Biochemist: A tyrosine near the target's C terminus stands out, with several binder residues gathered around it. The target is 6,7-dimethyl-8-ribityllumazine synthase, an enzyme of riboflavin biosynthesis.

Its sequence is: MAKILILESIQNEYLASKILSSVNDILEENKFTIDTISVNEPFSLLCSASTSLELHDYDGVIILGTVFKDTPLENKLIYQEILRCFCDLSVHYALPVGFGMVLATDKEAAFSSIEKKARTAAHSCVDLIKFKNQFGLIANESFARYNN

The starting design, a 93-residue minibinder, is: SDEEAAFEIAEEGFRSNDAEKAIRELSKYPHLRPRTFRNRRGEPYDVSRFLVPLDDGDFLLLALATQYDPETGKLRIVAVPFVYIPDFEEVLS

This is the structural model for those sequences.
């Protein structure tokens, strides 16, 4: 059974619980099992992902979180750097990544947007895993060498 | 869709053992500078990365990891990593 790692830094425990429940419903409907890691801040996402991926096998990764620091430049820089790191991680592990981070000017804007982004990231990750599996069935030997 | 077309190009490049054709055809999309990456085993791979627009304004970052095959003398596709990116305005700036 395929397994997905969810990492979240939504920065609101009640909202995170609601959103994770919604995402879990999408993934379980598609027959995935789920491990979830919650962190307090966006910069902790990469270390947690890297540690988990070195210890366990996953078929995909979903990143959920919010970025709403005091200035738009800080928000953009943080968002872009985290995105860059997860793009590199996707190449390193040959894994689909659903990047459901919200970049917003303030907490209220971030929190109003995160549920839609999270659901879209989950659906997209499922579709990408299905594409990889279809492609991987054709290219099975090469993918095995890449990841072993 | 552009997503479907991009995956079809990648799949055909794998099936035909013609990574160069796939890279050429995907180069119609915005793309990042090619880089050498190492996989979990520490083996080097050349990676080409393309930003494929999706219908709703989101992007798929599609990557072709390639390895030179000394037996055939051609680049082959060995992995297709990818990242879904919602609502992204400036990835390449």
């Amino acid at each position: 059974m395929a397994k997905i790692l969810i990492l979240e830094s939504i920065q609101n425990e009640y909202l995170a619980s609601k959103i994770l429940s919604s995402v879990n419903d999408i993934l379980e409907e598609n027959k995935f099992t789920i491990d979830t890691i919650s962190v307090n801040e966006p910069f902790s996402l990469l270390c947690s992902a890297s540690t988990s991926l070195e210890l366990h096998d996953y078929d995909g990764v979903i990143i959920l979180g919010t970025v709403f620091k005091d200035t738009p430049l800080e928000n953009k820089l943080i968002y872009q750097e985290i995105l860059r790191c997860f793009c590199d991680l996707s190449v390193h592990y040959a894994l689909p990544v659903g990047f459901g981070m919200v970049l917003a000017t303030d907490k209220e804007a971030a929190f109003s947007s995160i549920e839609k982004k999270a659901r879209t990231a989950a659906h997209s990750c499922v579709d990408l895993i299905k594409f990889k599996n279809q492609f991987g069935l054709i290219a099975n030997e090469s993918f095995a060498r890449y990841n072993n | 869709s552009d997503e479907e077309a991009a995956f079809e190009i990648a799949e055909e490049g794998f099936r035909s053992n013609d990574a160069e054709k796939a890279i050429r055809e995907l180069s119609k999309y915005p793309h990042l500078r090619p880089r050498t990456f190492r996989n979990r085993r520490g083996e080097p791979y050349d990676v080409s990365r393309f930003l494929v627009p999706l219908d709703d304004g989101d992007f798929l970052l599609l990557a072709l990891a390639t390895q030179y095959d000394p037996e055939t003398g051609k680049l082959r596709i060995v992995a297709v990593p990818f990242v879904y990116i919602p609502d992204f305005e400036e990835v390449l700036s």

Structural biologist: That tyrosine is the target's Y146. Elsewhere, the binder's fifth strand pairs with a target strand at V97 and F99, and its first helix lies against the target's L128, F131 and F135. All these structures, and the effect of every substitution, come from computer prediction rather than measurement.

Biochemist: The binder's Y84, in that fifth strand, makes backbone hydrogen bonds with the target's V97 and F99 and rests against T120, A121 and S124. How is predicted binding affected by Y84N?

Structural biologist: Negatively, and by a lot. The variant has no reliable placement on the target, so there are no new contacts to describe. Asparagine could make the same backbone bonds, but it is short and less suited to a strand, so the ring probably helps hold the pairing in place.

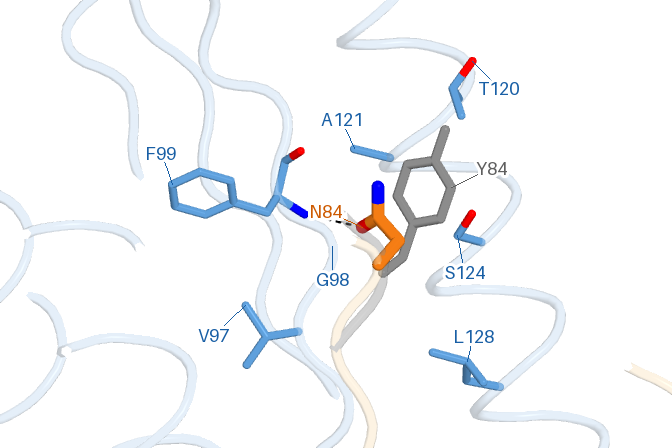
Y84N near the target's V97, F99, T120, A121 and S124, with the old side chain gray, the new one orange and target residues blue. Here and below, any dashes link polar atoms that lie close in one sampled model; some don't hold up in repeat predictions, and the text doesn't count them.

Biochemist: In the loop just before that strand, the binder's P81 touches the target's V91. Where does P81I land relative to the working design, our best so far?

Structural biologist: Far below it in the prediction, with no dependable binding mode. Isoleucine is also nonpolar, so I suspect the loss is proline's shape and its restraint on the backbone entering the strand.

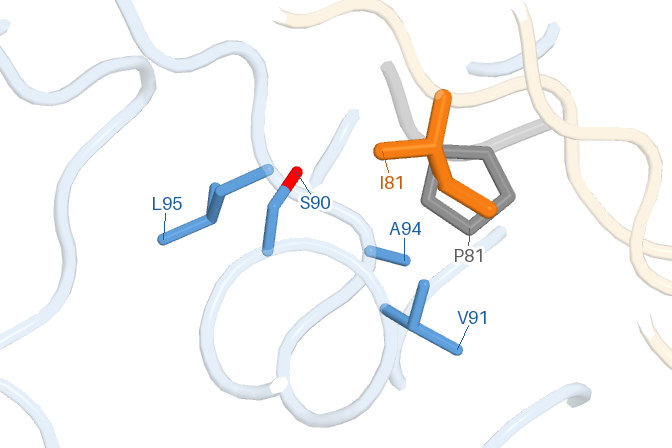
P81I beside the target's S90, V91, A94 and L95.

Biochemist: F7, in the binder's first helix, lies against the target's L128 and F131. Before I order F7S, is it expected to hurt binding?

Structural biologist: Yes, predicted binding suffers badly, and the docking becomes uncertain. A small, polar serine probably cannot cover that hydrophobic patch as a phenyl ring does.

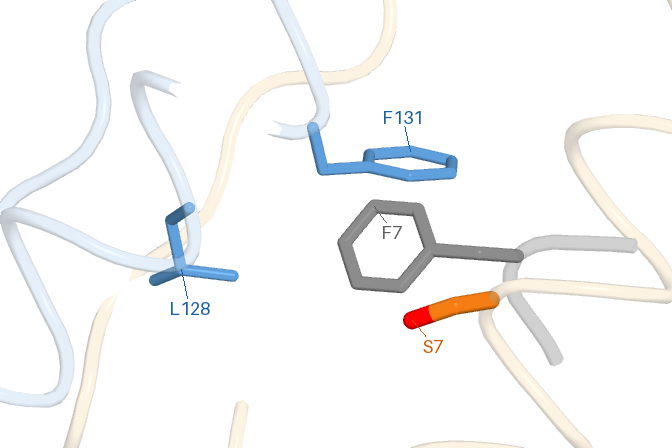
F7S with the target's L128 and F131.

Biochemist: The binder's P86, just after the fifth strand, sits against the target's F99 and K117. What does P86R do to predicted binding?

Structural biologist: It weakens it sharply, leaving no trustworthy complex. Arginine would bring positive charge close to K117, but it also removes proline's compact, rigid ring, and this round cannot separate those effects.

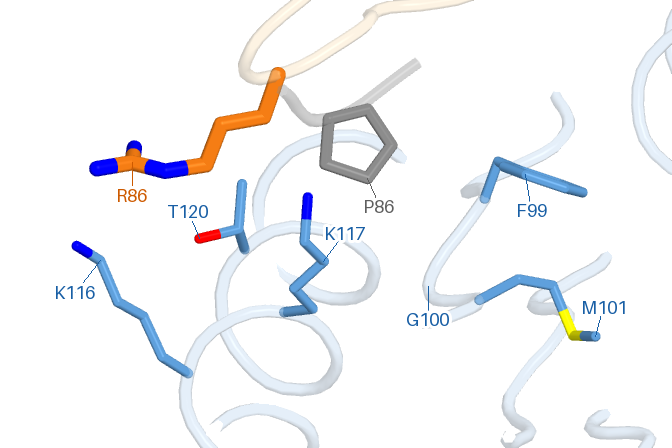
P86R near the target's F99, K116, K117 and T120.

Biochemist: D58, in the binder's third strand, only grazes the target's T120. Where does D58S rank against the working design?

Structural biologist: Well below it, with the modelled placement in doubt. So faint a contact doesn't explain so large a drop.

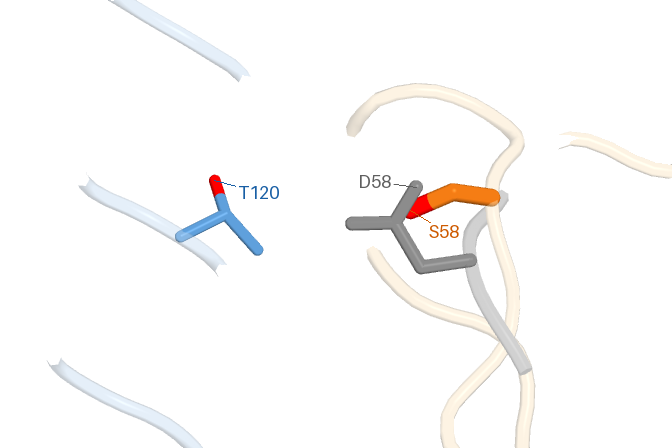
D58S beside the target's T120.

Biochemist: The binder's N39, in the first strand, leans on the target's Y146 and hydrogen-bonds to its backbone. Would N39S be expected to cost us binding?

Structural biologist: Yes, a great deal, and no convincing arrangement emerges. Serine can hydrogen-bond too, but it may be too short to reach that backbone.

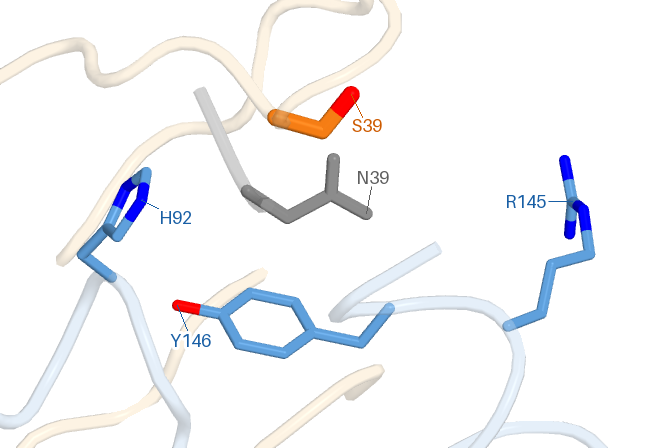
N39S with the target's H92, R145 and Y146.

Biochemist: And how does predicted binding respond to N39V, replacing the same asparagine against Y146?

Structural biologist: It falls steeply, again without a reliable complex. Valine offers nonpolar surface but no side-chain hydrogen bond. Together, the two rounds suggest that this spot needs both the reach and the polarity of the amide.

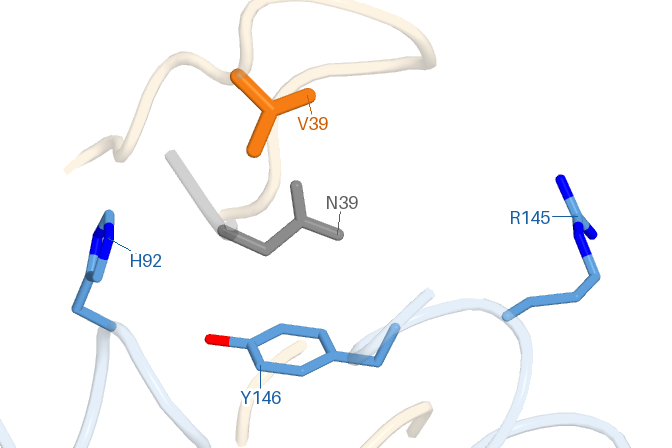
N39V laid onto the earlier design's pose, near the target's H92, R145 and Y146.

Biochemist: Next door, the binder's R38 hydrogen-bonds through its backbone to the target's H92. Where does R38K fall relative to the working design?

Structural biologist: Below it, by a clear but less drastic predicted margin, and its position on the target is uncertain. Lysine keeps the charge and could make the same backbone bond, so the contacts offer no explanation.

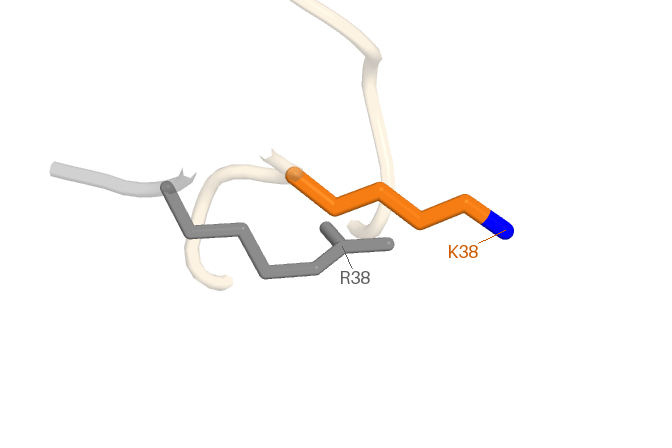
R38K laid onto the earlier design's pose, with no target residue near enough to draw.

Biochemist: L60, in the binder's third strand, touches the target's L128. If L60Q goes on the order sheet, should I expect weaker binding?

Structural biologist: Yes, predicted binding is plainly worse, with no settled placement. A polar amide is probably a poorer neighbor for the target's leucine than another leucine is.

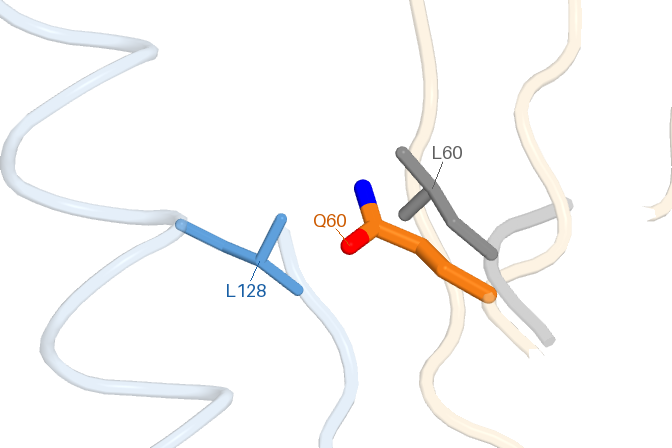
L60Q beside the target's L128.

Biochemist: The binder's R49, in the second strand, just brushes the target's D88. How does R49Y affect predicted binding?

Structural biologist: Very negatively, and the complex is poorly defined. Losing a positive charge near that aspartate may matter, as may fitting in a bulky ring, though the original contact is too slight to make either reading firm.

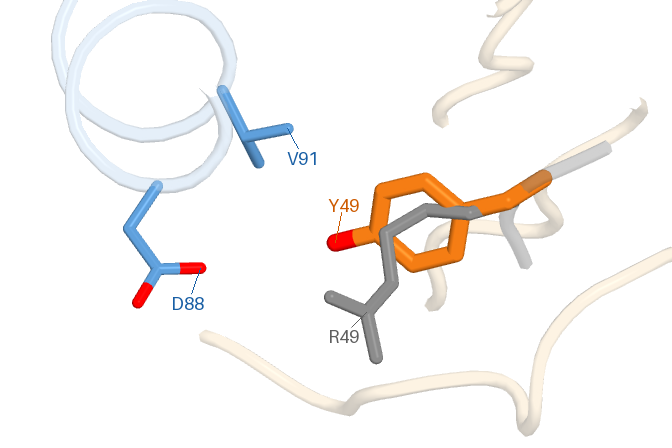
R49Y near the target's D88 and V91.

Biochemist: Back to the binder's F7, against the target's L128 and F131. How does F7V compare with the working design?

Structural biologist: It is predicted to be much worse, with no credible docking. Since both valine and serine lose, hydrophobicity alone seems insufficient and the large ring probably matters. Both are also less favorable in a helix.

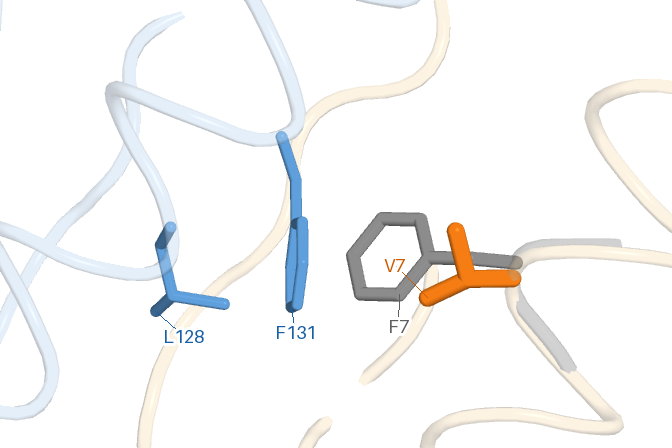
F7V laid onto the earlier design's pose, with the target's L128 and F131.

Biochemist: Returning to the binder's P86, against the target's F99 and K117, is P86L expected to harm binding?

Structural biologist: Yes, the predicted loss is severe, and the placement is unreliable. Leucine is uncharged, so repulsion from K117 cannot be the whole story at this position.

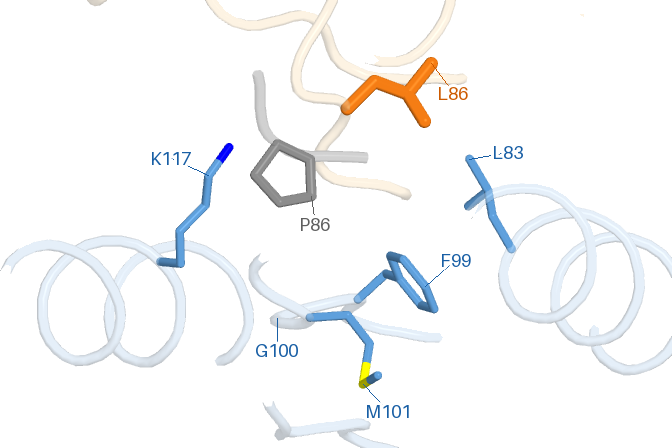
P86L among the target's L83, F99, G100, M101 and K117.

Biochemist: What happens to predicted binding with P86I, replacing that same proline?

Structural biologist: It drops heavily, with no well-defined complex. Arginine, leucine and isoleucine are all larger than proline and leave the backbone freer. I infer that the end of this strand needs proline's compactness, its rigidity, or both.

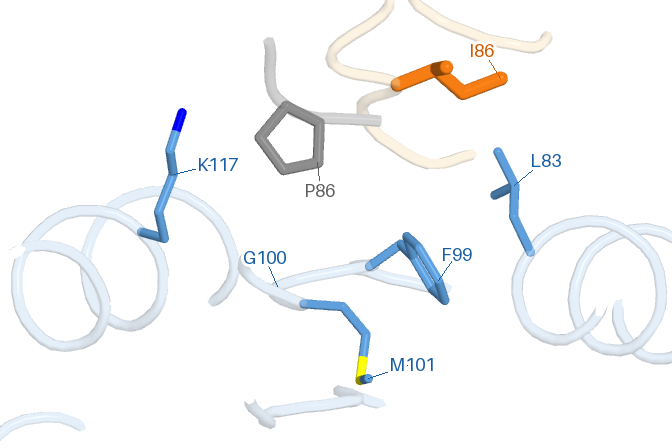
P86I laid onto the earlier design's pose, among the target's L83, F99, G100, M101 and K117.

Biochemist: A10, in the binder's first helix, makes only glancing contact with the target's F135. Where does A10K land beside the working design?

Structural biologist: Far beneath it in the prediction, and its binding mode is unresolved. A long, charged side chain might crowd the packing of this helix, but the contacts themselves don't establish a cause.

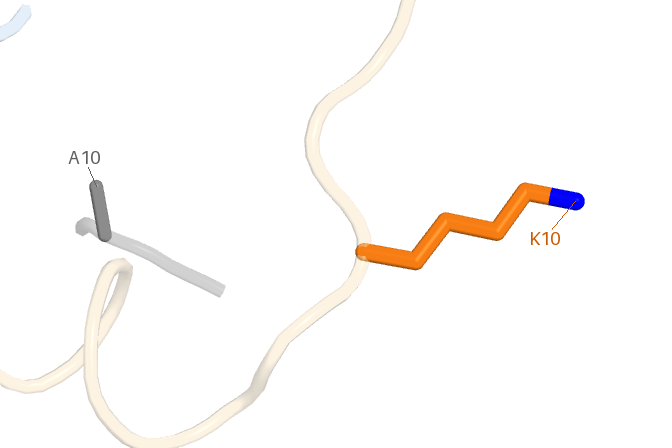
A10K laid onto the earlier design's pose, with no target residue close enough to show.

Biochemist: The binder's Y45, in the second strand, rests against the target's Y146. Before I order Y45F, is it expected to hurt binding?

Structural biologist: No, it is predicted to help clearly, and it becomes the working design. F45 still rests against Y146. Farther off, the binder's Y84 gains a hydrogen bond to the target's S124 and contact with L128, and the binder's I85 meets the target's F99, while the binder's L60 loses contact with L128. The ring appears sufficient at position 45, and dropping its hydroxyl may let the binder settle better, though the link to those distant changes is unclear.

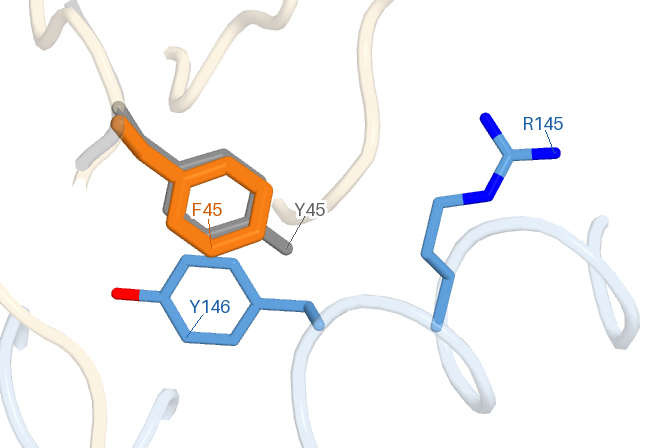
Y45F beside the target's R145 and Y146.

Biochemist: F59, in the binder's third strand, has no consistent contact with the target. With Y45F in place, how is predicted binding affected by F59A?

Structural biologist: Positively, by a clear margin, so this substitution is kept too. A59 has no consistent target contact either. The binder's F7 gains contact with the target's K132, and its P81 with L95, while its D87 forms a salt bridge with K117, as it also does in the starting design. Contacts from the binder's A79 to the target's F143, and from its F88 to L83, disappear. The effect looks indirect, perhaps because removing a bulky ring lets the binder's own structure adjust.

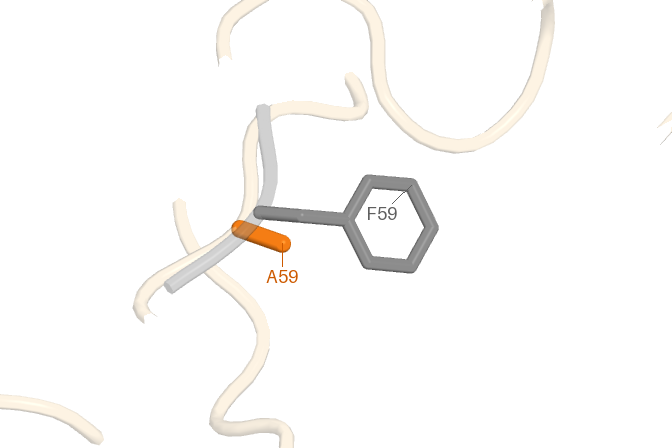
F59A, with no target residue within range to draw.

Biochemist: So which design is best overall?

Structural biologist: The one carrying Y45F and F59A. It is predicted to bind far better than the start, and its interface is modelled with confidence.

Its sequence is: SDEEAAFEIAEEGFRSNDAEKAIRELSKYPHLRPRTFRNRRGEPFDVSRFLVPLDDGDALLLALATQYDPETGKLRIVAVPFVYIPDFEEVLS

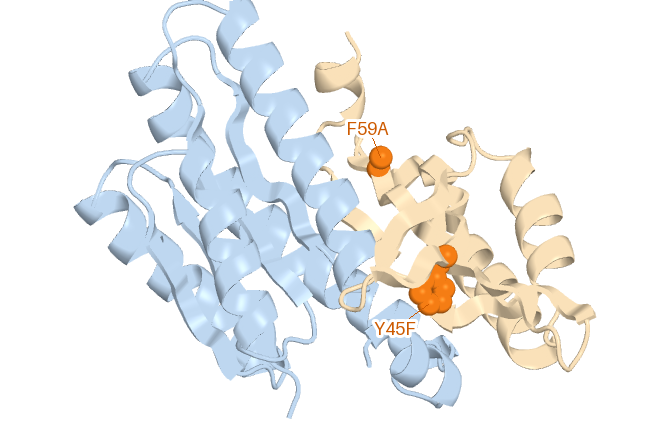
The whole final complex, with the target pale blue, the binder pale orange and the side chains that differ from the start as orange spheres.

Biochemist: What does this target want from a binder?

Structural biologist: The predictions favor a strand that pairs with the target's V97 and F99 through the binder's F82 and Y84, with the Y84 ring against the target's A121, S124 and L128, and prolines flanking it at binder positions 81 and 86. They favor a large aromatic at binder position 7, against the target's F131, K132 and F135, and leucine over glutamine at 60, beside L128. Around the target's Y146, they favor the binder's asparagine at 39 for the backbone hydrogen bond and phenylalanine over tyrosine at 45.

In the final model, the binder's R35 and R49 also form salt bridges with the target's D88, its R40 with E54, and its D87 with K117, although of these only R49 is varied here. Away from the contacts, alanine is favored over phenylalanine at binder position 59.

The predictions argue against shrinking the binder's F7 or Y84, replacing either flanking proline with a larger side chain, or giving up the N39 amide. They also discourage treating a residue as free to change because its side chain hardly meets the target: the binder's A10, R38, R49 and D58 are each preferred to the replacement tried.